Scientist: The target is a thiol-disulfide isomerase/thioredoxin from Bacillaceae, possibly just one domain. Its site spans the C-terminal helix and neighbouring strands and loops.

Target: MELKKVTLEEAKEGIEQKRLYFLYLYGTNCSVCHALLPQVEDVLKDFPQITREKLNVHEIPEAAGAFSVFTIPVLLLYVNGKESIREARFVNIESFRSSLNRIVTLLD

Starting nanobody: QLQLVESGGGLVQAGGSMRLSCAASGTSDILGTGWHRQAPGKQRELVAKINDRGTSYDDSVKGRFTISRDNTKNTVYLQMNSLKVEDTAVYYCAALVFEGYVHDYWGQGTQVTVSS

Structure prediction before any mutation:
Amino acid sequence: MELKKVTLEEAKEGIEQKRLYFLYLYGTNCSVCHALLPQVEDVLKDFPQITREKLNVHEIPEAAGAFSVFTIPVLLLYVNGKESIREARFVNIESFRSSLNRIVTLLD
Amino acid sequence: QLQLVESGGGLVQAGGSMRLSCAASGTSDILGTGWHRQAPGKQRELVAKINDRGTSYDDSVKGRFTISRDNTKNTVYLQMNSLKVEDTAVYYCAALVFEGYVHDYWGQGTQVTVSS
Repeated sequence: MELKKVTLEEAKEGIEQKRLYFLYLYGTNCSVCHALLPQVEDVLKDFPQITREKLNVHEIPEAAGAFSVFTIPVLLLYVNGKESIREARFVNIESFRSSLNRIVTLLD
Repeated sequence: QLQLVESGGGLVQAGGSMRLSCAASGTSDILGTGWHRQAPGKQRELVAKINDRGTSYDDSVKGRFTISRDNTKNTVYLQMNSLKVEDTAVYYCAALVFEGYVHDYWGQGTQVTVSS
């Protein structure tokens, strides 16, 4: 499944309304972001209950402050509006999968 | 910091019943609690869970096991009925907790042995 590109308002709405909400924070011309995204999409295929969206912080600079983004990419999971996963920089994709599995197993 | 302590395990004959307890000590926002088991040479598997949406069971224990919560004692129970030899395992309680970030905590495990 591809991640839907959203505005800041749409991301805030997702965080507030969804039980499990994933946000991928990336930027224009970010080669690491481009390389990582397919791996994130593959992981999320196993978790259809998680709403997944992406936001370009270069197009929406205020999102960097809103989500405390100091580097990109950043992977965020919110559970009932609360931040539960934050991975940045050197993301270990299998560690991310393991964290999602532990959360979904007890909450879904 | 949250601590989870399992109790209630032991030896029981096939067809028998046993109740496990998972007592949580400490102050934390518990989002969900589950009972897992690990038989020798097998992977750990979730058998029952309880959260704000209710309860859920693995197919292998559905109808025989019941998970419940006593909020006044901060304790989650697993009532196990019609026990089978294949239910023999170490049973672990796990809780998903919000403490600024969401974390999981695990108990030390309690042995359940079902003899034929």

Colleague: These structures and outcomes are computed rather than measured, so real binding may differ. Numbering is sequential along each chain, not an antibody scheme. Each variant is made from and compared with the baseline, the best design so far.

Scientist: The binder's Phe98, in CDR3, rests against target Lys82. Does phenylalanine 98 to tyrosine make it a less effective binder?

Colleague: No, it is predicted to be more effective, and becomes the baseline. Tyr98 keeps the same contact, so the contacts don't explain the gain.

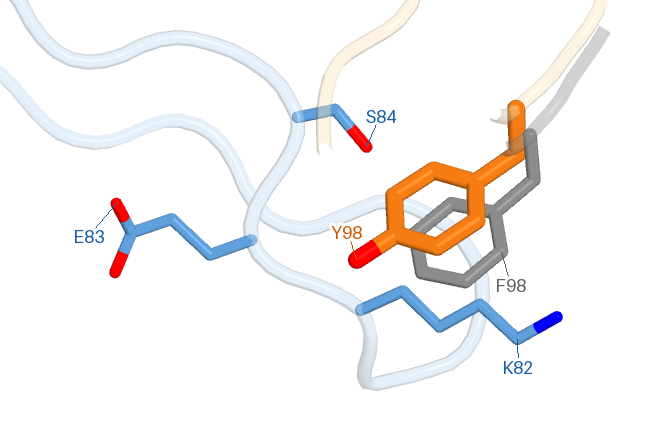
Phenylalanine 98 to tyrosine, old side chain gray and new orange, with target Lys82, Glu83 and Ser84 in blue. Throughout, dashed lines are the polar contacts of just the one model drawn; the text goes by what most predictions agree on, which may be fewer bonds.

Scientist: Binder Gly32 and Ala95 graze target Leu106, and Tyr101 skims target Glu83 and Ser84. Is binding preserved, improved or reduced following glycine 32 to alanine, alanine 95 to phenylalanine and tyrosine 101 to arginine?

Colleague: Improved, in the prediction, and all three carry forward. Ala32 settles against target Leu106, while Arg101 meets target Glu83 and hydrogen-bonds to Ser84's backbone. Binder Val102 pairs backbones with Glu83, and binder Trp106 reaches target Arg102. These gains probably outweigh losses such as binder Asp29's salt bridge to target Lys82, but no edit is isolated.

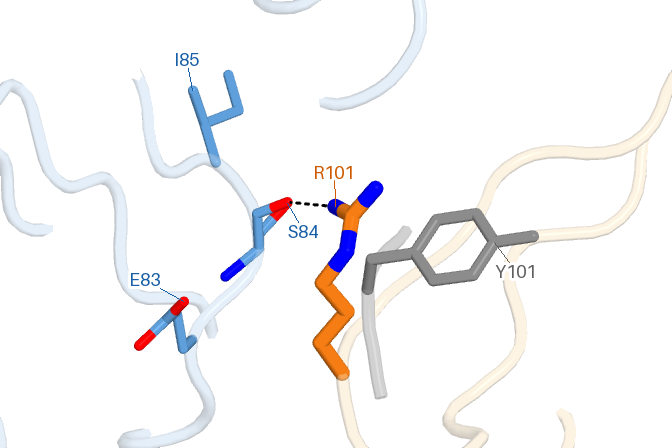
Tyrosine 101 to arginine, with target Glu83, Ser84 and Ile85.

Scientist: Binder Ser28 and Val97 have no lasting target contact. Do serine 28 to phenylalanine and valine 97 to alanine help?

Colleague: Yes, predicted binding goes up, making this the baseline. Neither new residue engages the target, but binder Val102 gains packing with target Val79 and a backbone hydrogen bond to Ser84, perhaps because CDR3 settles differently.

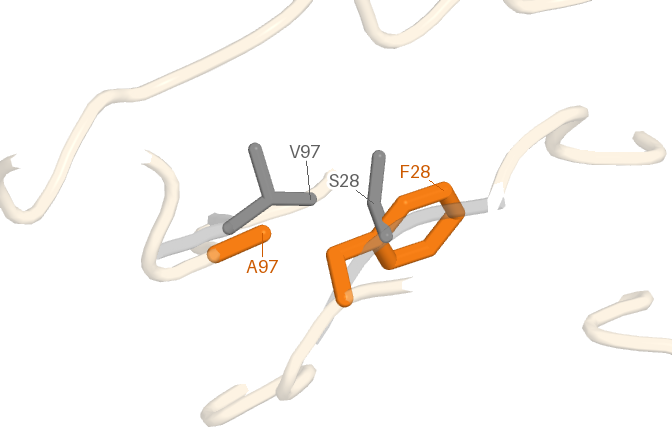
Serine 28 to phenylalanine and valine 97 to alanine, with no target residue close enough to draw.

Scientist: Binder Thr33 brushes target Leu106. Binder Lys49 touches it too and hydrogen-bonds to the target backbone at Thr105 and Asp108, while Asp52 salt-bridges target Arg19. Do threonine 33 to valine, lysine 49 to asparagine and aspartate 52 to tryptophan weaken binding?

Colleague: Yes, predicted binding is far weaker, so the baseline stays. No reliable pose emerges, plausibly because two polar anchors in CDR2 go at once.

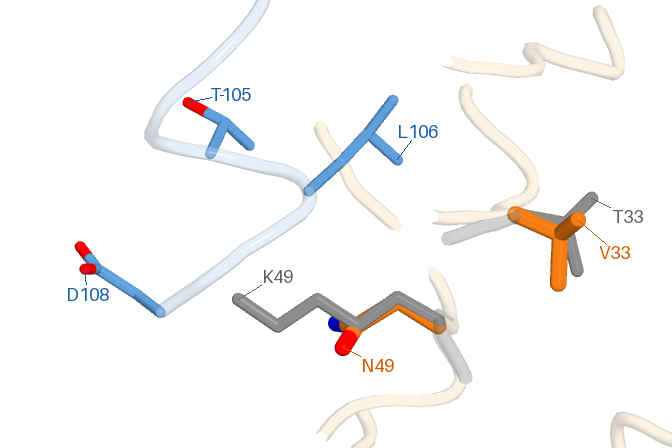
Lysine 49 to asparagine and threonine 33 to valine, overlaid on the earlier pose, with target Thr105, Leu106 and Asp108.

Scientist: Binder Asp104 lies against target Arg102, forming a salt bridge. How does binding fare following aspartate 104 to threonine?

Colleague: It is predicted to fall. Neutral threonine only grazes the helix, and binder Trp106 also loses Arg102. The bridge may hold that arginine in place for the tryptophan.

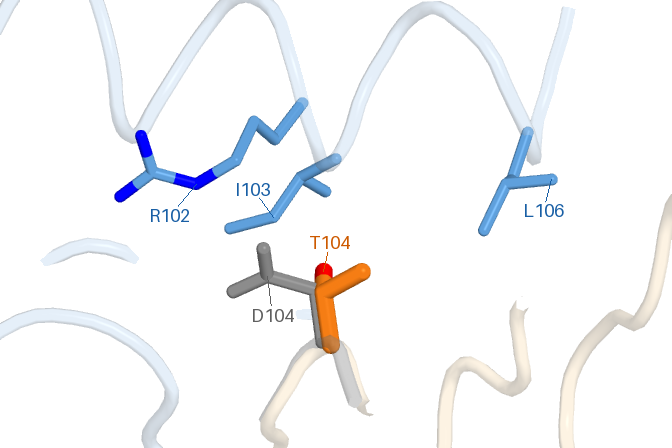
Aspartate 104 to threonine, with target Arg102, Ile103 and Leu106.

Scientist: Binder Ala97 sits clear of the target, and Tyr98 touches target Lys82. Do the reversions alanine 97 to valine and tyrosine 98 to phenylalanine help?

Colleague: No, modelled binding is worse. Phe98 still meets Lys82, but binder Val102 loses target Val79 and its bond to Ser84, and binder Leu46 leaves target Thr105. Position 97 may influence the loop's shape.

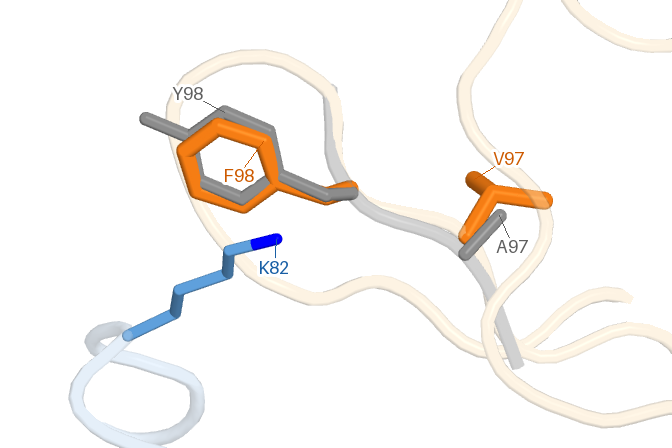
Alanine 97 to valine and tyrosine 98 to phenylalanine, with target Lys82.

Scientist: Binder Ala94 rests on target Leu106, which binder Thr33 brushes. Do threonine 33 to tryptophan and alanine 94 to valine render the binder less effective?

Colleague: No, it is expected to be about equally effective, and the baseline stays. Both contacts persist, suggesting room for extra bulk but no reward.

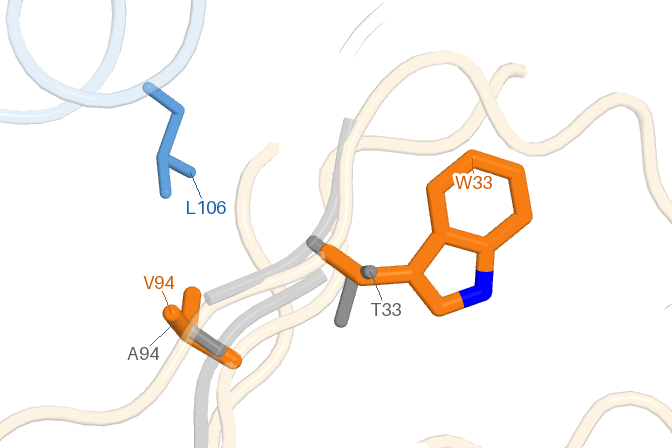
Threonine 33 to tryptophan and alanine 94 to valine, with target Leu106.

Scientist: Binder Leu96 nestles against target Ile103 and Leu107. Is binding preserved following leucine 96 to asparagine, plus threonine 33 to glutamate beside target Leu106?

Colleague: It is greatly reduced in the prediction, with no dependable pose. An amide or a charge is probably costly to bury against this hydrophobic patch, and either edit could be responsible.

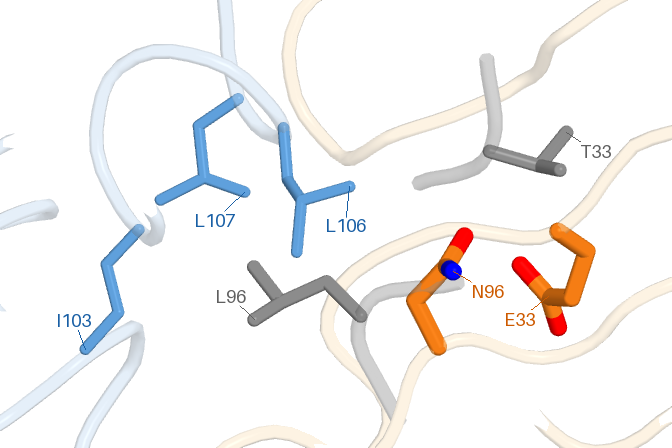
Leucine 96 to asparagine and threonine 33 to glutamate, with target Ile103, Leu106 and Leu107.

Scientist: Binder Arg53 lies against target Arg19 despite their like charges. Does arginine 53 to aspartate improve binding?

Colleague: No, computed binding is worse. Asp53 forms a salt bridge with Arg19, but binder Asp52 loses its own, and binder Asn51 stops packing against target Leu107. The edit apparently trades one bridge for another while sacrificing packing.

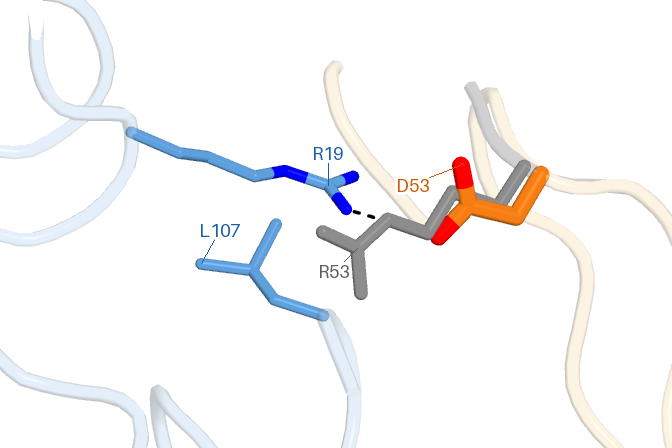
Arginine 53 to aspartate, with target Arg19 and Leu107.

Scientist: Binder Gly34 skims target Leu106, Arg101 bonds to target Ser84, and Asp104 pairs with target Arg102. Do glycine 34 to leucine, arginine 101 to lysine and aspartate 104 to tryptophan weaken binding?

Colleague: Yes, a large loss is predicted, and the variant cannot be placed confidently. Removing the salt bridge while crowding the helix is a possible cause.

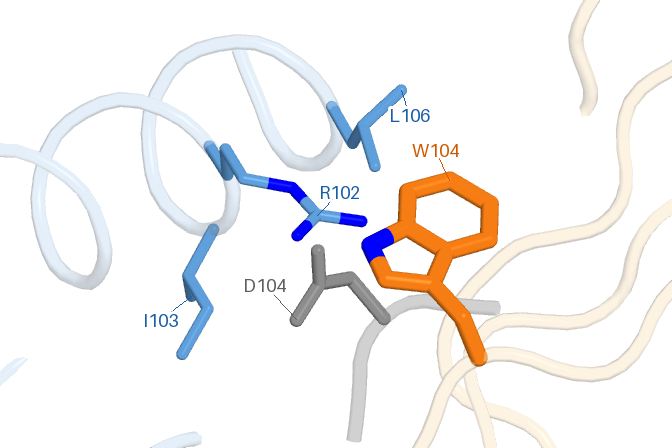
Aspartate 104 to tryptophan, with target Arg102, Ile103 and Leu106.

Scientist: Binder Val102 touches target Val79 and Ser84, with backbone bonds to Glu83 and Ser84. Is binding preserved, improved or reduced following valine 102 to isoleucine, plus tyrosine 98 to phenylalanine beside target Lys82?

Colleague: Reduced, as modelled. Phe98 keeps its contact and Ile102 the backbone bonds, but Ile102 exchanges Val79 for Lys82. The larger side chain may fit less well.

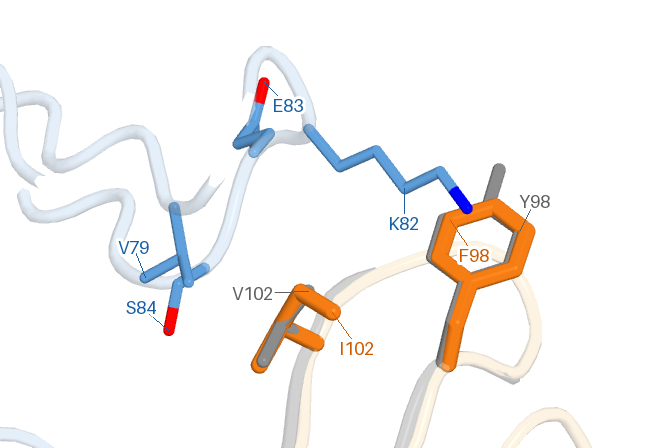
Valine 102 to isoleucine and tyrosine 98 to phenylalanine, with target Val79, Lys82, Glu83 and Ser84.

Scientist: Binder Lys49 bonds to the backbone of target Thr105 and Asp108, and binder Arg53 leans on target Arg19. Do lysine 49 to alanine and arginine 53 to leucine help?

Colleague: No, predicted binding is far worse, and the pose is uncertain. Alanine cannot replace lysine's hydrogen bonds at the helix end, which may explain it, though the leucine could contribute.

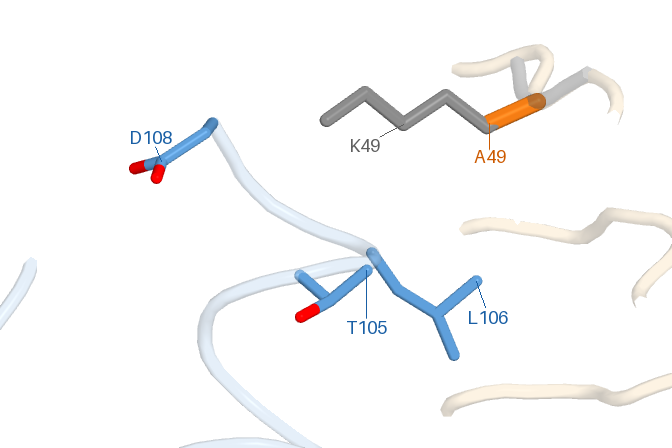
Lysine 49 to alanine, overlaid on the earlier pose, with target Thr105, Leu106 and Asp108.

Scientist: Does tyrosine 98 to phenylalanine alone, at the contact with target Lys82, make the binder less effective?

Colleague: No, predicted binding stays about the same, and Tyr98 is kept. Either ring meets Lys82, so despite its earlier benefit, the hydroxyl seems dispensable in this baseline. That points to binder Val97 and Ile102 as the likely liabilities in the paired variants.

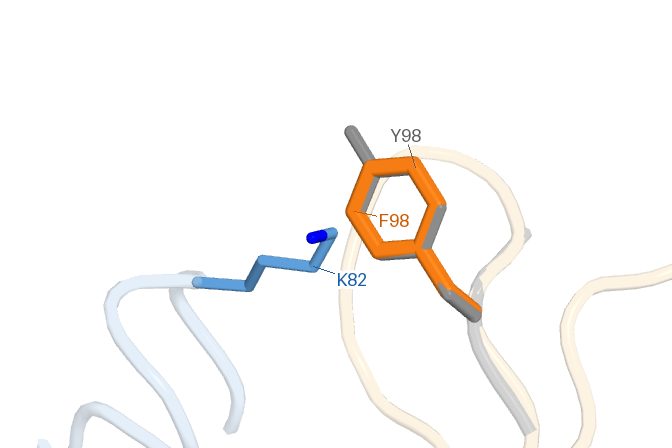
Tyrosine 98 to phenylalanine, with target Lys82.

Scientist: Binder Asp52 pairs with target Arg19, Gly54 has no lasting contact, and Val102 rests on target Val79 and Ser84. How does binding fare following aspartate 52 to serine, glycine 54 to serine and valine 102 to leucine?

Colleague: It is predicted to drop sharply. Ser52 loses the salt bridge, Ser54 merely grazes target Asp108, and Leu102 keeps its packing but loses the bond to Ser84. Both polar losses may matter.

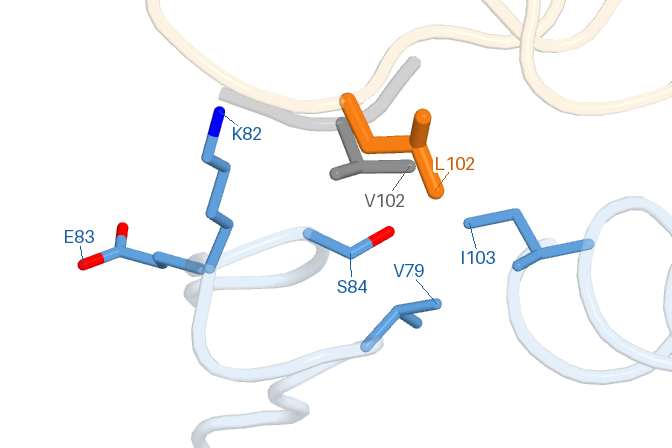
Valine 102 to leucine, with target Val79, Lys82, Glu83, Ser84 and Ile103.

Scientist: Binder Arg101 and Val102 hydrogen-bond along the target strand at Glu83 and Ser84. Do arginine 101 to histidine and valine 102 to aspartate improve binding?

Colleague: No, modelled binding is much worse. The strand bonds vanish, His101 only brushes Ser84, and Asp102 lies near target Glu87. Charge repulsion and lost hydrophobic packing may dislodge the loop.

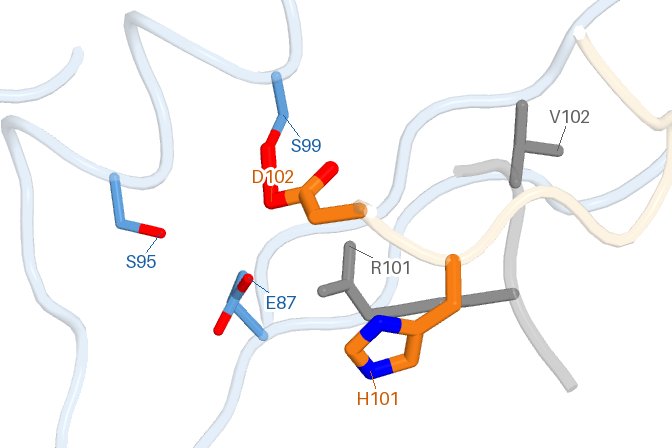
Valine 102 to aspartate and arginine 101 to histidine, the old binder overlaid on the new pose, with target Glu87, Ser95 and Ser99.

Scientist: Binder Lys49 bonds to target Thr105 and Asp108, while binder Phe95 skims target Leu106. Do lysine 49 to threonine and phenylalanine 95 to methionine weaken binding?

Colleague: Yes, by a large predicted margin. Thr49 touches Leu106 but makes neither hydrogen bond, and Met95 has no stable contact. Threonine is probably too short to reach that backbone, though the lysine is never replaced alone.

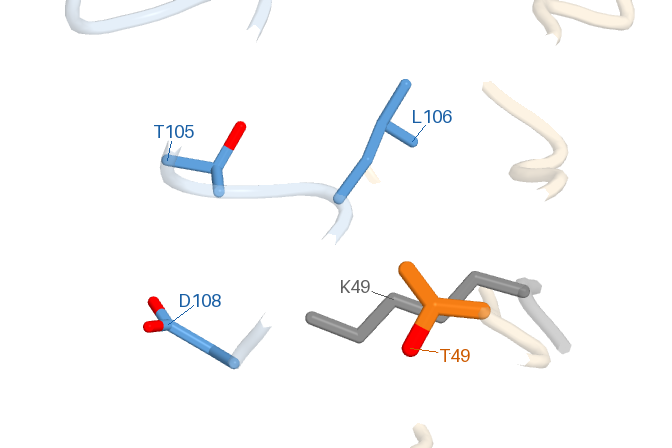
Lysine 49 to threonine, with target Thr105, Leu106 and Asp108.

Scientist: Binder Leu96 sits against target Ile103 and Leu107. Is binding preserved, improved or reduced following leucine 96 to phenylalanine?

Colleague: Greatly reduced, as computed. The ring meets target Arg102, Ile103 and Leu106 but leaves Leu107. Binder Val102 loses target Val79 and its Ser84 bond, and binder Trp106 loses Arg102. The extra bulk seems to push neighbouring contacts apart.

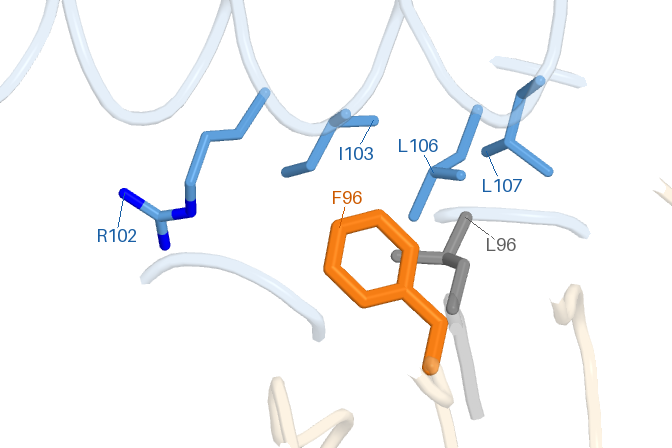
Leucine 96 to phenylalanine, with target Arg102, Ile103, Leu106 and Leu107.

Scientist: Which design is best overall?

Colleague: The one carrying Phe28, Ala32, Phe95, Ala97, Tyr98 and Arg101. It is predicted to bind far better than the start, with moderate confidence in its interface.

Final nanobody: QLQLVESGGGLVQAGGSMRLSCAASGTFDILATGWHRQAPGKQRELVAKINDRGTSYDDSVKGRFTISRDNTKNTVYLQMNSLKVEDTAVYYCAFLAYEGRVHDYWGQGTQVTVSS

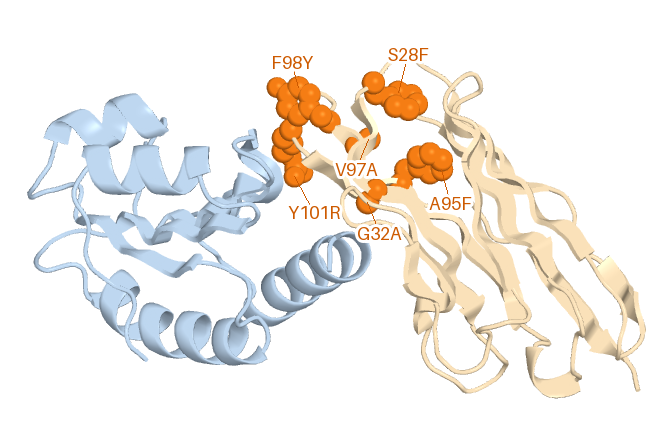
The final complex, target pale blue and binder pale orange, with side chains changed from the start as orange spheres.

Scientist: What does this target want from a binder?

Colleague: The predictions favor a snug hydrophobic centre flanked by polar anchors. Binder Leu96, Ala32 and Ala94 cover target Ile103, Leu106 and Leu107. Binder Lys49 and Asn51 hydrogen-bond to the backbone at the helix end, while acidic Asp52 and Asp104 pair with target Arg19 and Arg102. Along the target strand, they favor binder Arg101 and a compact Val102, with a small residue at 97 and an aromatic ring at 98.

They argue against phenylalanine at binder position 96, a second aspartate at 53, or losing the acid at 104. Judging from combined edits, they also disfavor shortening Lys49, removing Asp52, enlarging or charging Val102, and burying new polar groups against the helix's hydrophobic face.